User: The target is a SPOR domain-containing protein from Allobacillus, possibly just one domain of it: MIWVKAQDQDSLLQVNQLLIKGKKIEGIIQWHPLQKWSEIVGKYDSEERAQAVLDDIFRVVEESNGHFVTYTMPEQ

The starting design is a 92-residue minibinder: SKKKEILNDINEIERQAKEAESQEEALKVLTFLNMLAKKASKEVGGKEENRKLRRKMIKEFDKIIEENKSVEEIKEILYDLIKELREIVEAQ

The predicted pose of the binder on its target:
């Protein structure tokens, strides 16, 4: 279970899915049975850096072993 | 209308807050409220008040986690935050 604090410091998401969109990471949430919401949670200098951040998120979630995790998106 | 649509979404979030039965469910509602506030800022206005409110939501989230607040305590926080968002939106 992961809660993501976006780079803008005023967005908080319990994400269902995280996606690479070029140099950006997009969080997807389903807040209503028939509606989804998406938000850019981080923007980086390269796609490789965005992928590294996403890999780090996956590592943190896996290491939590099912525990509650809050992840703050790196500024860079 | 965008304002009416946002107010309807606020009503749905309020319903979800009332129905929450666990800390996890209530925290999930807080994150939905935070995102709805961001949508309202873009579509209806009140950007400065709205940004301050969203940052307040982040502070409340951190306190809930740090203090391990009960579902009942979180619900009271949610009701206050929902009222604040509704007031911002209604004023537009």
């Amino acid at each position: 279970m992961i809660w993501v604090k976006a780079q803008d410091q005023d967005s908080l998401l319990q994400v269902n899915q995280l996606l690479i969109k070029g140099k950006k990471i997009e969080g997807i949430i389903q807040w209503h049975p028939l509606q989804k919401w998406s938000e850019i949670v981080g923007k980086y200098d390269s796609e490789e850096r965005a992928q590294a951040v996403l890999d780090d998120i996956f590592r943190v979630v896996e290491e939590s072993n099912g525990h509650f995790v809050t992840y703050t998106m790196p500024e860079q | 209308s965008k304002k009416k649509e946002i107010l309807n979404d606020i009503n749905e979030i309020e319903r979800q807050a009332k129905e929450a039965e666990s800390q996890e469910e209530a925290l999930k509602v807080l994150t939905f409220l935070n995102m709805l506030a961001k949508k309202a800022s873009k579509e209806v206005g009140g950007k400065e008040e709205n940004r301050k409110l969203r940052r307040k939501m982040i502070k409340e989230f951190d306190k809930i986690i740090e203090e391990n607040k009960s579902v009942e305590e979180i619900k009271e926080i949610l009701y206050d935050l929902i009222k604040e968002l509704r007031e911002i939106v209604e004023a537009q």

Where is the site?

Reply: It spans target strand residues W3, K5, L12 to Q14, I29 to H32, W37, E39 and T70, plus loop residues M1, D8 to S11 and F68. Every structure and binding effect here is computed, not measured. The starting design, our first template, has no reliable pose.

User: How would T31A change the binder's engagement with the target?

Reply: It is predicted to strengthen engagement. The binder gains a defined pose, with A31 in helix 2 against target L12. A small nonpolar side chain probably fits there better than branched, polar threonine. This becomes the template.

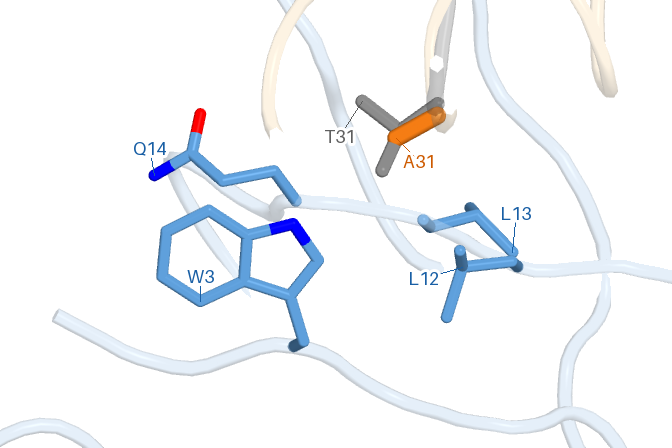
T31A beside target W3, L12, L13 and Q14, with the old side chain gray, the new one orange and target residues blue. Only one of the repeated predictions is pictured each time, with dashes for its possible hydrogen bonds; the discussion ignores those that don't recur across predictions.

User: Does the L36F/R55K variant enhance binding?

Reply: No, predicted binding drops sharply. In the template, L36 grazes target W37, and R55 in helix 3 hydrogen-bonds to the backbone of target D8. The variant has no reliable pose, and either the added bulk or the shorter cation could be responsible.

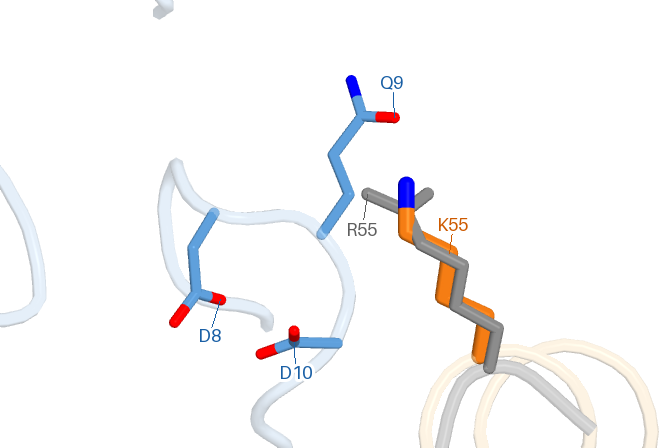
R55K near target D8, Q9 and D10.

User: Would F61P strengthen the binder's grip?

Reply: No, the modelled grip is far weaker. F61 in helix 3 rests against target W3, L12, F68 and T70. Proline removes that ring and tends to break helices, which may be why no dependable pose remains.

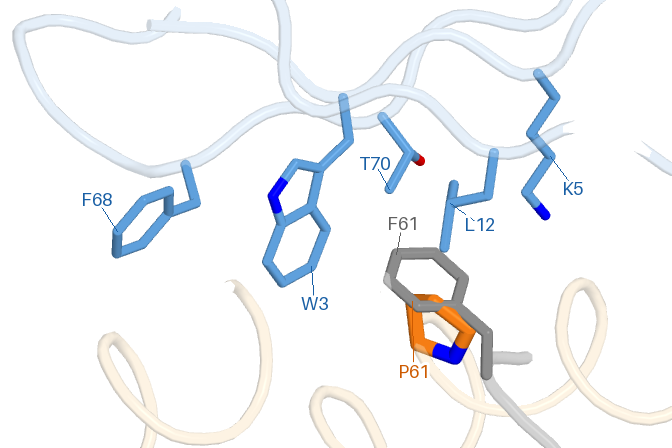
F61P with target W3, K5, L12, F68 and T70.

User: Is binding diminished in the K28I/L36F variant?

Reply: Yes, greatly, in the prediction. K28 in helix 2 only brushes target W3 and Q14, and L36 target W37, yet the pose becomes uncertain. L36F is suspect after featuring in both such losses, but it is never tested alone.

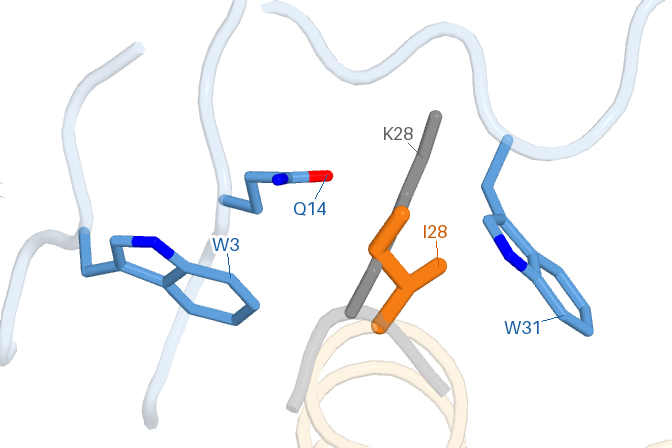
K28I near target W3, Q14 and W31.

User: Does E24I impair binding?

Reply: No, it improves predicted binding. Of the target's residues, E24 in helix 2 reaches only M1, while isoleucine also meets W3 and F68, a greasy patch that likely prefers hydrocarbon to charge. Binder K28 settles against target M1 and W3, though binder I58 leaves target L12. The template takes on E24I.

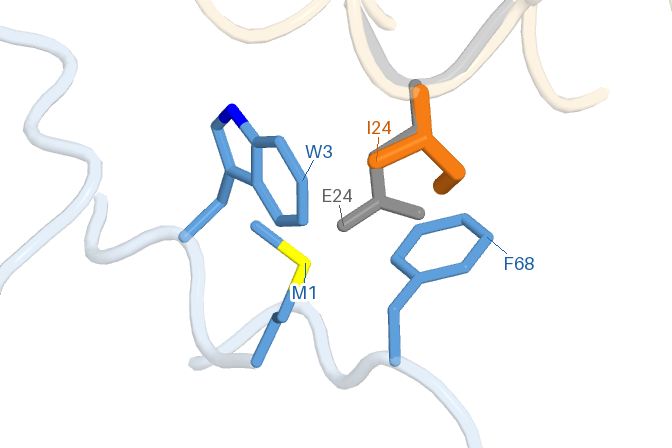
E24I with target M1, W3 and F68.

User: How would E12T change engagement?

Reply: It weakens engagement in the model. E12 in helix 1 lies against target H32, whereas threonine, probably too short, makes no lasting contact. The template keeps E12.

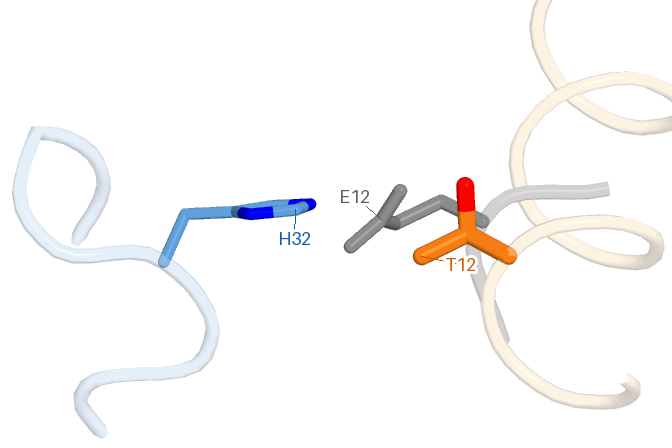
E12T beside target H32.

User: Does the F32D variant enhance binding?

Reply: No, predicted binding is essentially unaltered. F32 in helix 2 leans on target I29 and W31, which aspartate only skims. Binder D9 also loses target W31, and K28 loses target M1 and W3. These contacts seem dispensable, but the template stays as it is.

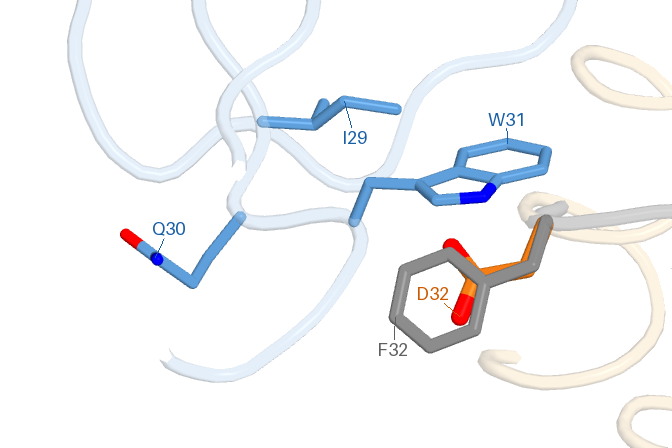
F32D with target I29, Q30 and W31.

User: Would A31L/R51A strengthen the grip?

Reply: No, the predicted grip weakens drastically. A31 nestles against target L12 and Q14, and R51 in helix 3 grazes target D10. The variant has no settled pose. Leucine may overfill alanine's space, though losing the arginine could also matter.

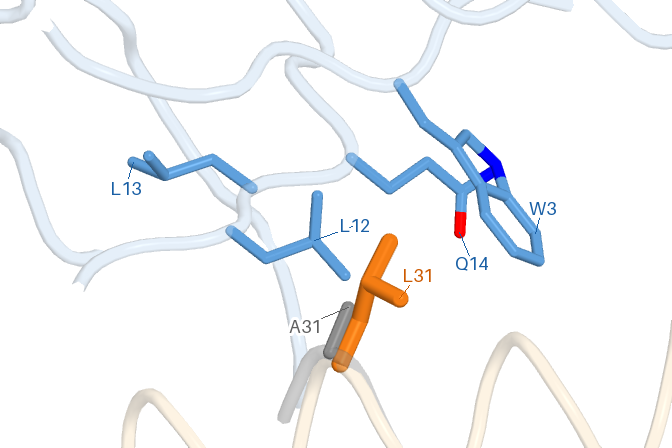
A31L with target W3, L12, L13 and Q14.

User: Is binding diminished in the I65N variant?

Reply: No, it is predicted to be about the same. Isoleucine and asparagine both touch target F68 from helix 3, so this spot seems to tolerate polarity. The swap is not carried forward.

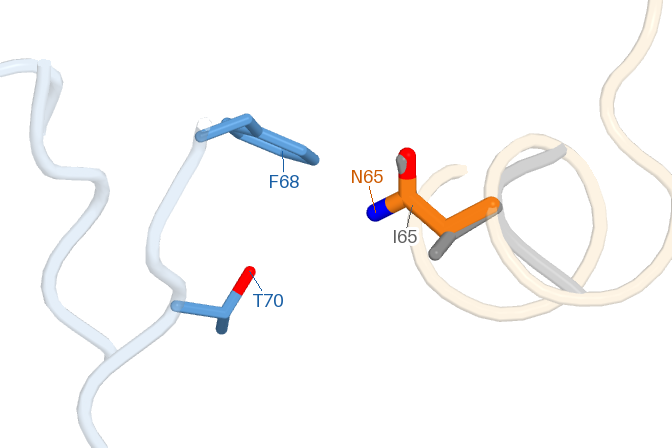
I65N near target F68 and T70.

User: Does M35F/D62Q impair binding?

Reply: Yes, modelled binding is severely impaired. M35 in helix 2 fits among target S11, L13, I29 and W37, while D62 in helix 3 forms a salt bridge with target K5. The pose becomes unreliable, perhaps because a rigid ring cannot fit like flexible methionine, because glutamine lacks the charge, or both.

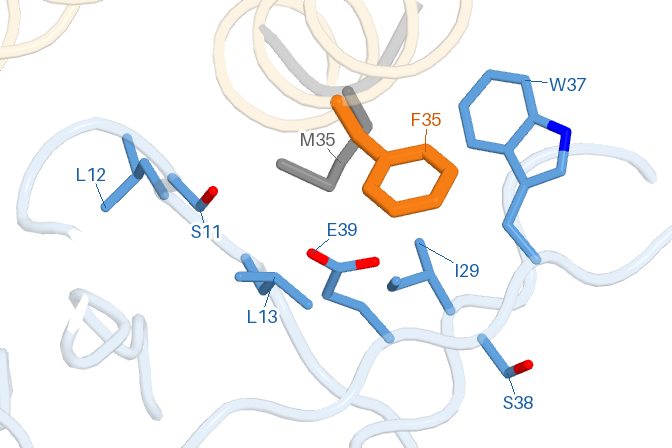
M35F among target S11, L13, I29, W37 and their neighbours.

User: How would I13Y/F32K change engagement?

Reply: It greatly weakens predicted engagement. I13 in helix 1 and F32 both contact target W31, and the variant cannot be placed reliably. Since F32D is tolerated, losing the phenyl ring is unlikely to be the whole cause. Tyrosine's bulk or lysine's charge may interfere.

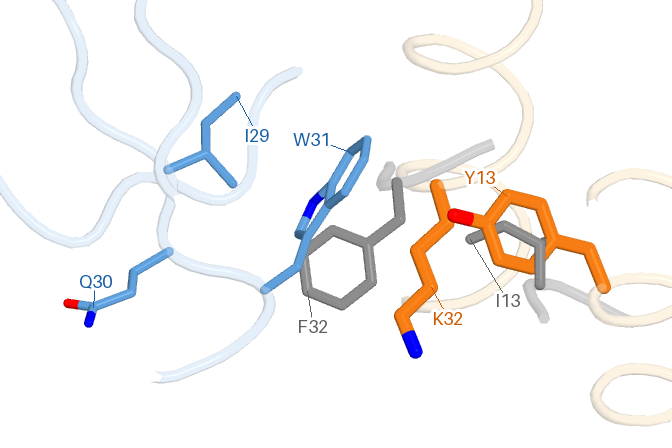
I13Y/F32K near target I29, Q30 and W31.

User: Does the D9E/F32D variant enhance binding?

Reply: Yes, it enhances predicted binding. In helix 1, D9 merely touches target W31, while the longer E9 hydrogen-bonds to it. D32 retains target W31 but not I29. Binder L36 replaces I13 against that tryptophan, and K28 trades target M1 and W3 for a hydrogen bond to the target's Q30 backbone. F32D alone is neutral, so D9E likely supplies the gain, possibly with D32's help. Both enter the template.

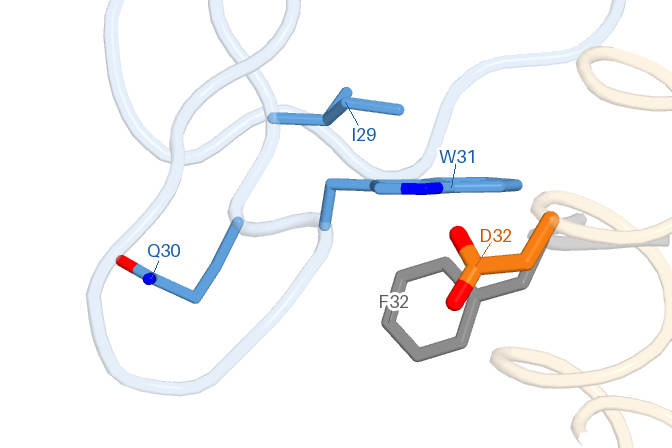
F32D, from the D9E/F32D variant, with target I29, Q30 and W31.

User: Would R54K/I58F strengthen the grip?

Reply: No, the computed grip is much weaker. In helix 3, R54 makes a salt bridge with target D10, and I58 sits against target K5, D10 and S11. No trustworthy pose survives. Lysine keeps the charge, so crowding by phenylalanine is plausible, though the swaps are not separated.

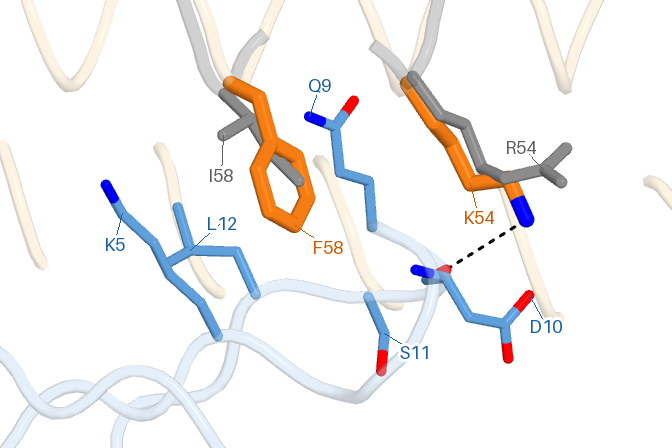
R54K/I58F with target K5, Q9, D10, S11 and L12.

User: Is binding diminished in the K63E variant?

Reply: No, it is essentially undiminished in the model. Neither side chain at this helix 3 position holds a target contact, which may explain why charge reversal is tolerated, even though binder I58 and F61 slip off target K5. The template keeps K63.

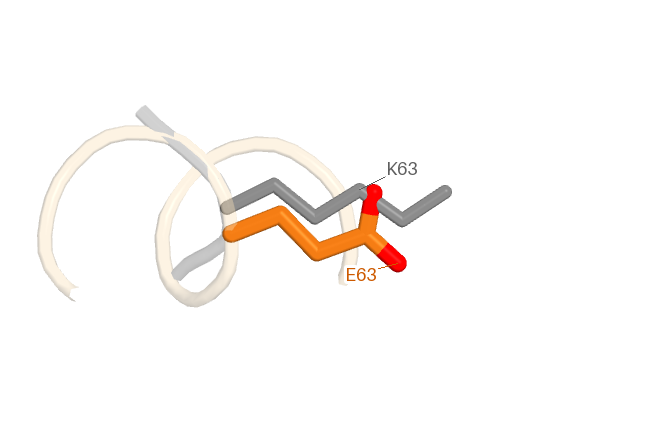
K63E, with no target residue close enough to be drawn.

User: Does A31G/D32I impair binding?

Reply: Yes, predicted binding suffers heavily. A31 sits snugly against target L12 and L13, whereas glycine only brushes target W3 and L12. I32 still meets target W31, but binder I24 loses target W3 and F68, and binder L27 loses its backbone hydrogen bond to target W3. Glycine may leave a gap and loosen helix 2, though I32 could contribute.

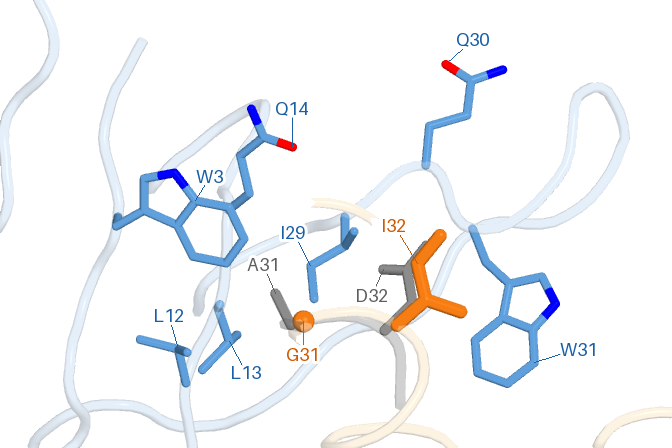
A31G/D32I with target W3, L12, L13 and W31.

User: How would R54M/V71A change engagement?

Reply: It strengthens modelled engagement. M54 stays against target D10 without arginine's salt bridge, and position 71 in helix 4 has no stable target contact either way. The contacts don't explain the gain or show which swap provides it. Both join the template.

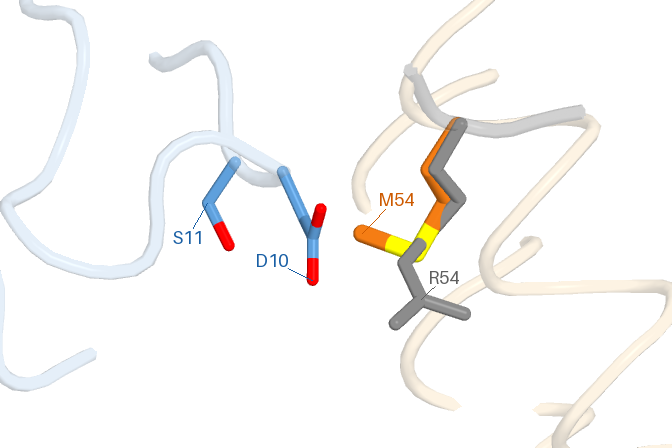
R54M beside target D10 and S11.

User: Does the E43L/F61Y variant enhance binding?

Reply: No, it reduces predicted binding substantially. Position 43 in helix 2 stays clear of the target. Y61 keeps phenylalanine's contacts with target W3, K5, L12 and T70, adding F68 and a hydrogen bond to T70, while binder A31 loses target L13. The hydroxyl might shift the binder, or L43 might disturb its fold, but the contacts leave the cause open.

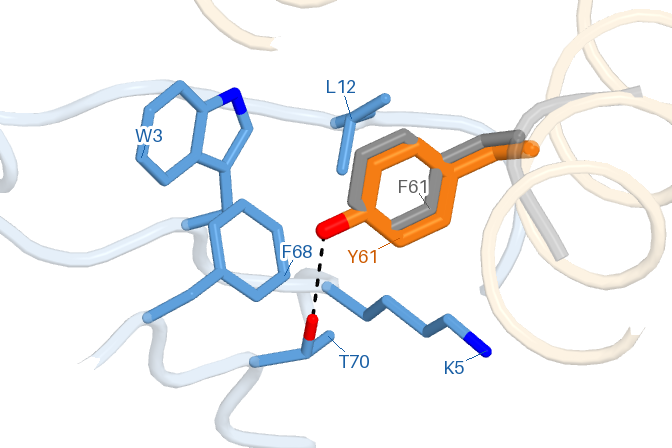
F61Y with target W3, K5, L12, F68 and T70.

User: Which design is best overall?

Reply: The template carrying D9E/E24I/T31A/F32D/R54M/V71A, which has a confidently modelled interface and is predicted to bind far better than the start: SKKKEILNEINEIERQAKEAESQIEALKVLADLNMLAKKASKEVGGKEENRKLMRKMIKEFDKIIEENKSAEEIKEILYDLIKELREIVEAQ

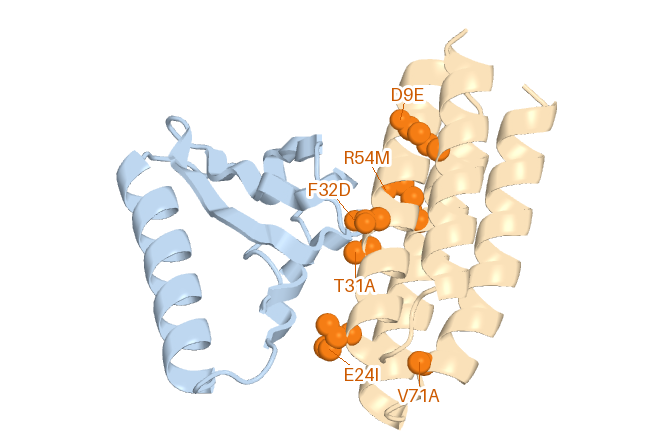
The final complex, with the target pale blue, the binder pale orange and side chains that differ from the start as orange spheres.

User: What does this target want from a binder?

Reply: The predictions favor a close-fitting nonpolar face on helices 2 and 3. The clearest preferences are small alanine at binder position 31 against target L12 and L13, hydrophobic isoleucine at 24 against target M1, W3 and F68, and phenylalanine kept at 61 over target W3 and L12. Binder M35 and I58 also carry the interface, though they are only tested in paired swaps.

Around that core, the models favor long acidic side chains in helix 1, with E9 by target W31 and E12 retained. Complementary charges line the final interface: binder D62 pairs with target K5, R51 and R55 with target D10, K38 with target D8 and E39, and K42 with target E39. Binder positions 63 and 65 tolerate the swaps tried, 32 accepts aspartate, and 54 needs no salt bridge.

The predictions argue against proline at binder position 61 and threonine at 12 or 31. Less certainly, since the swaps come in pairs, they disfavor glycine or leucine at 31, tyrosine at 61, and new aromatic rings at 13, 35, 36 or 58.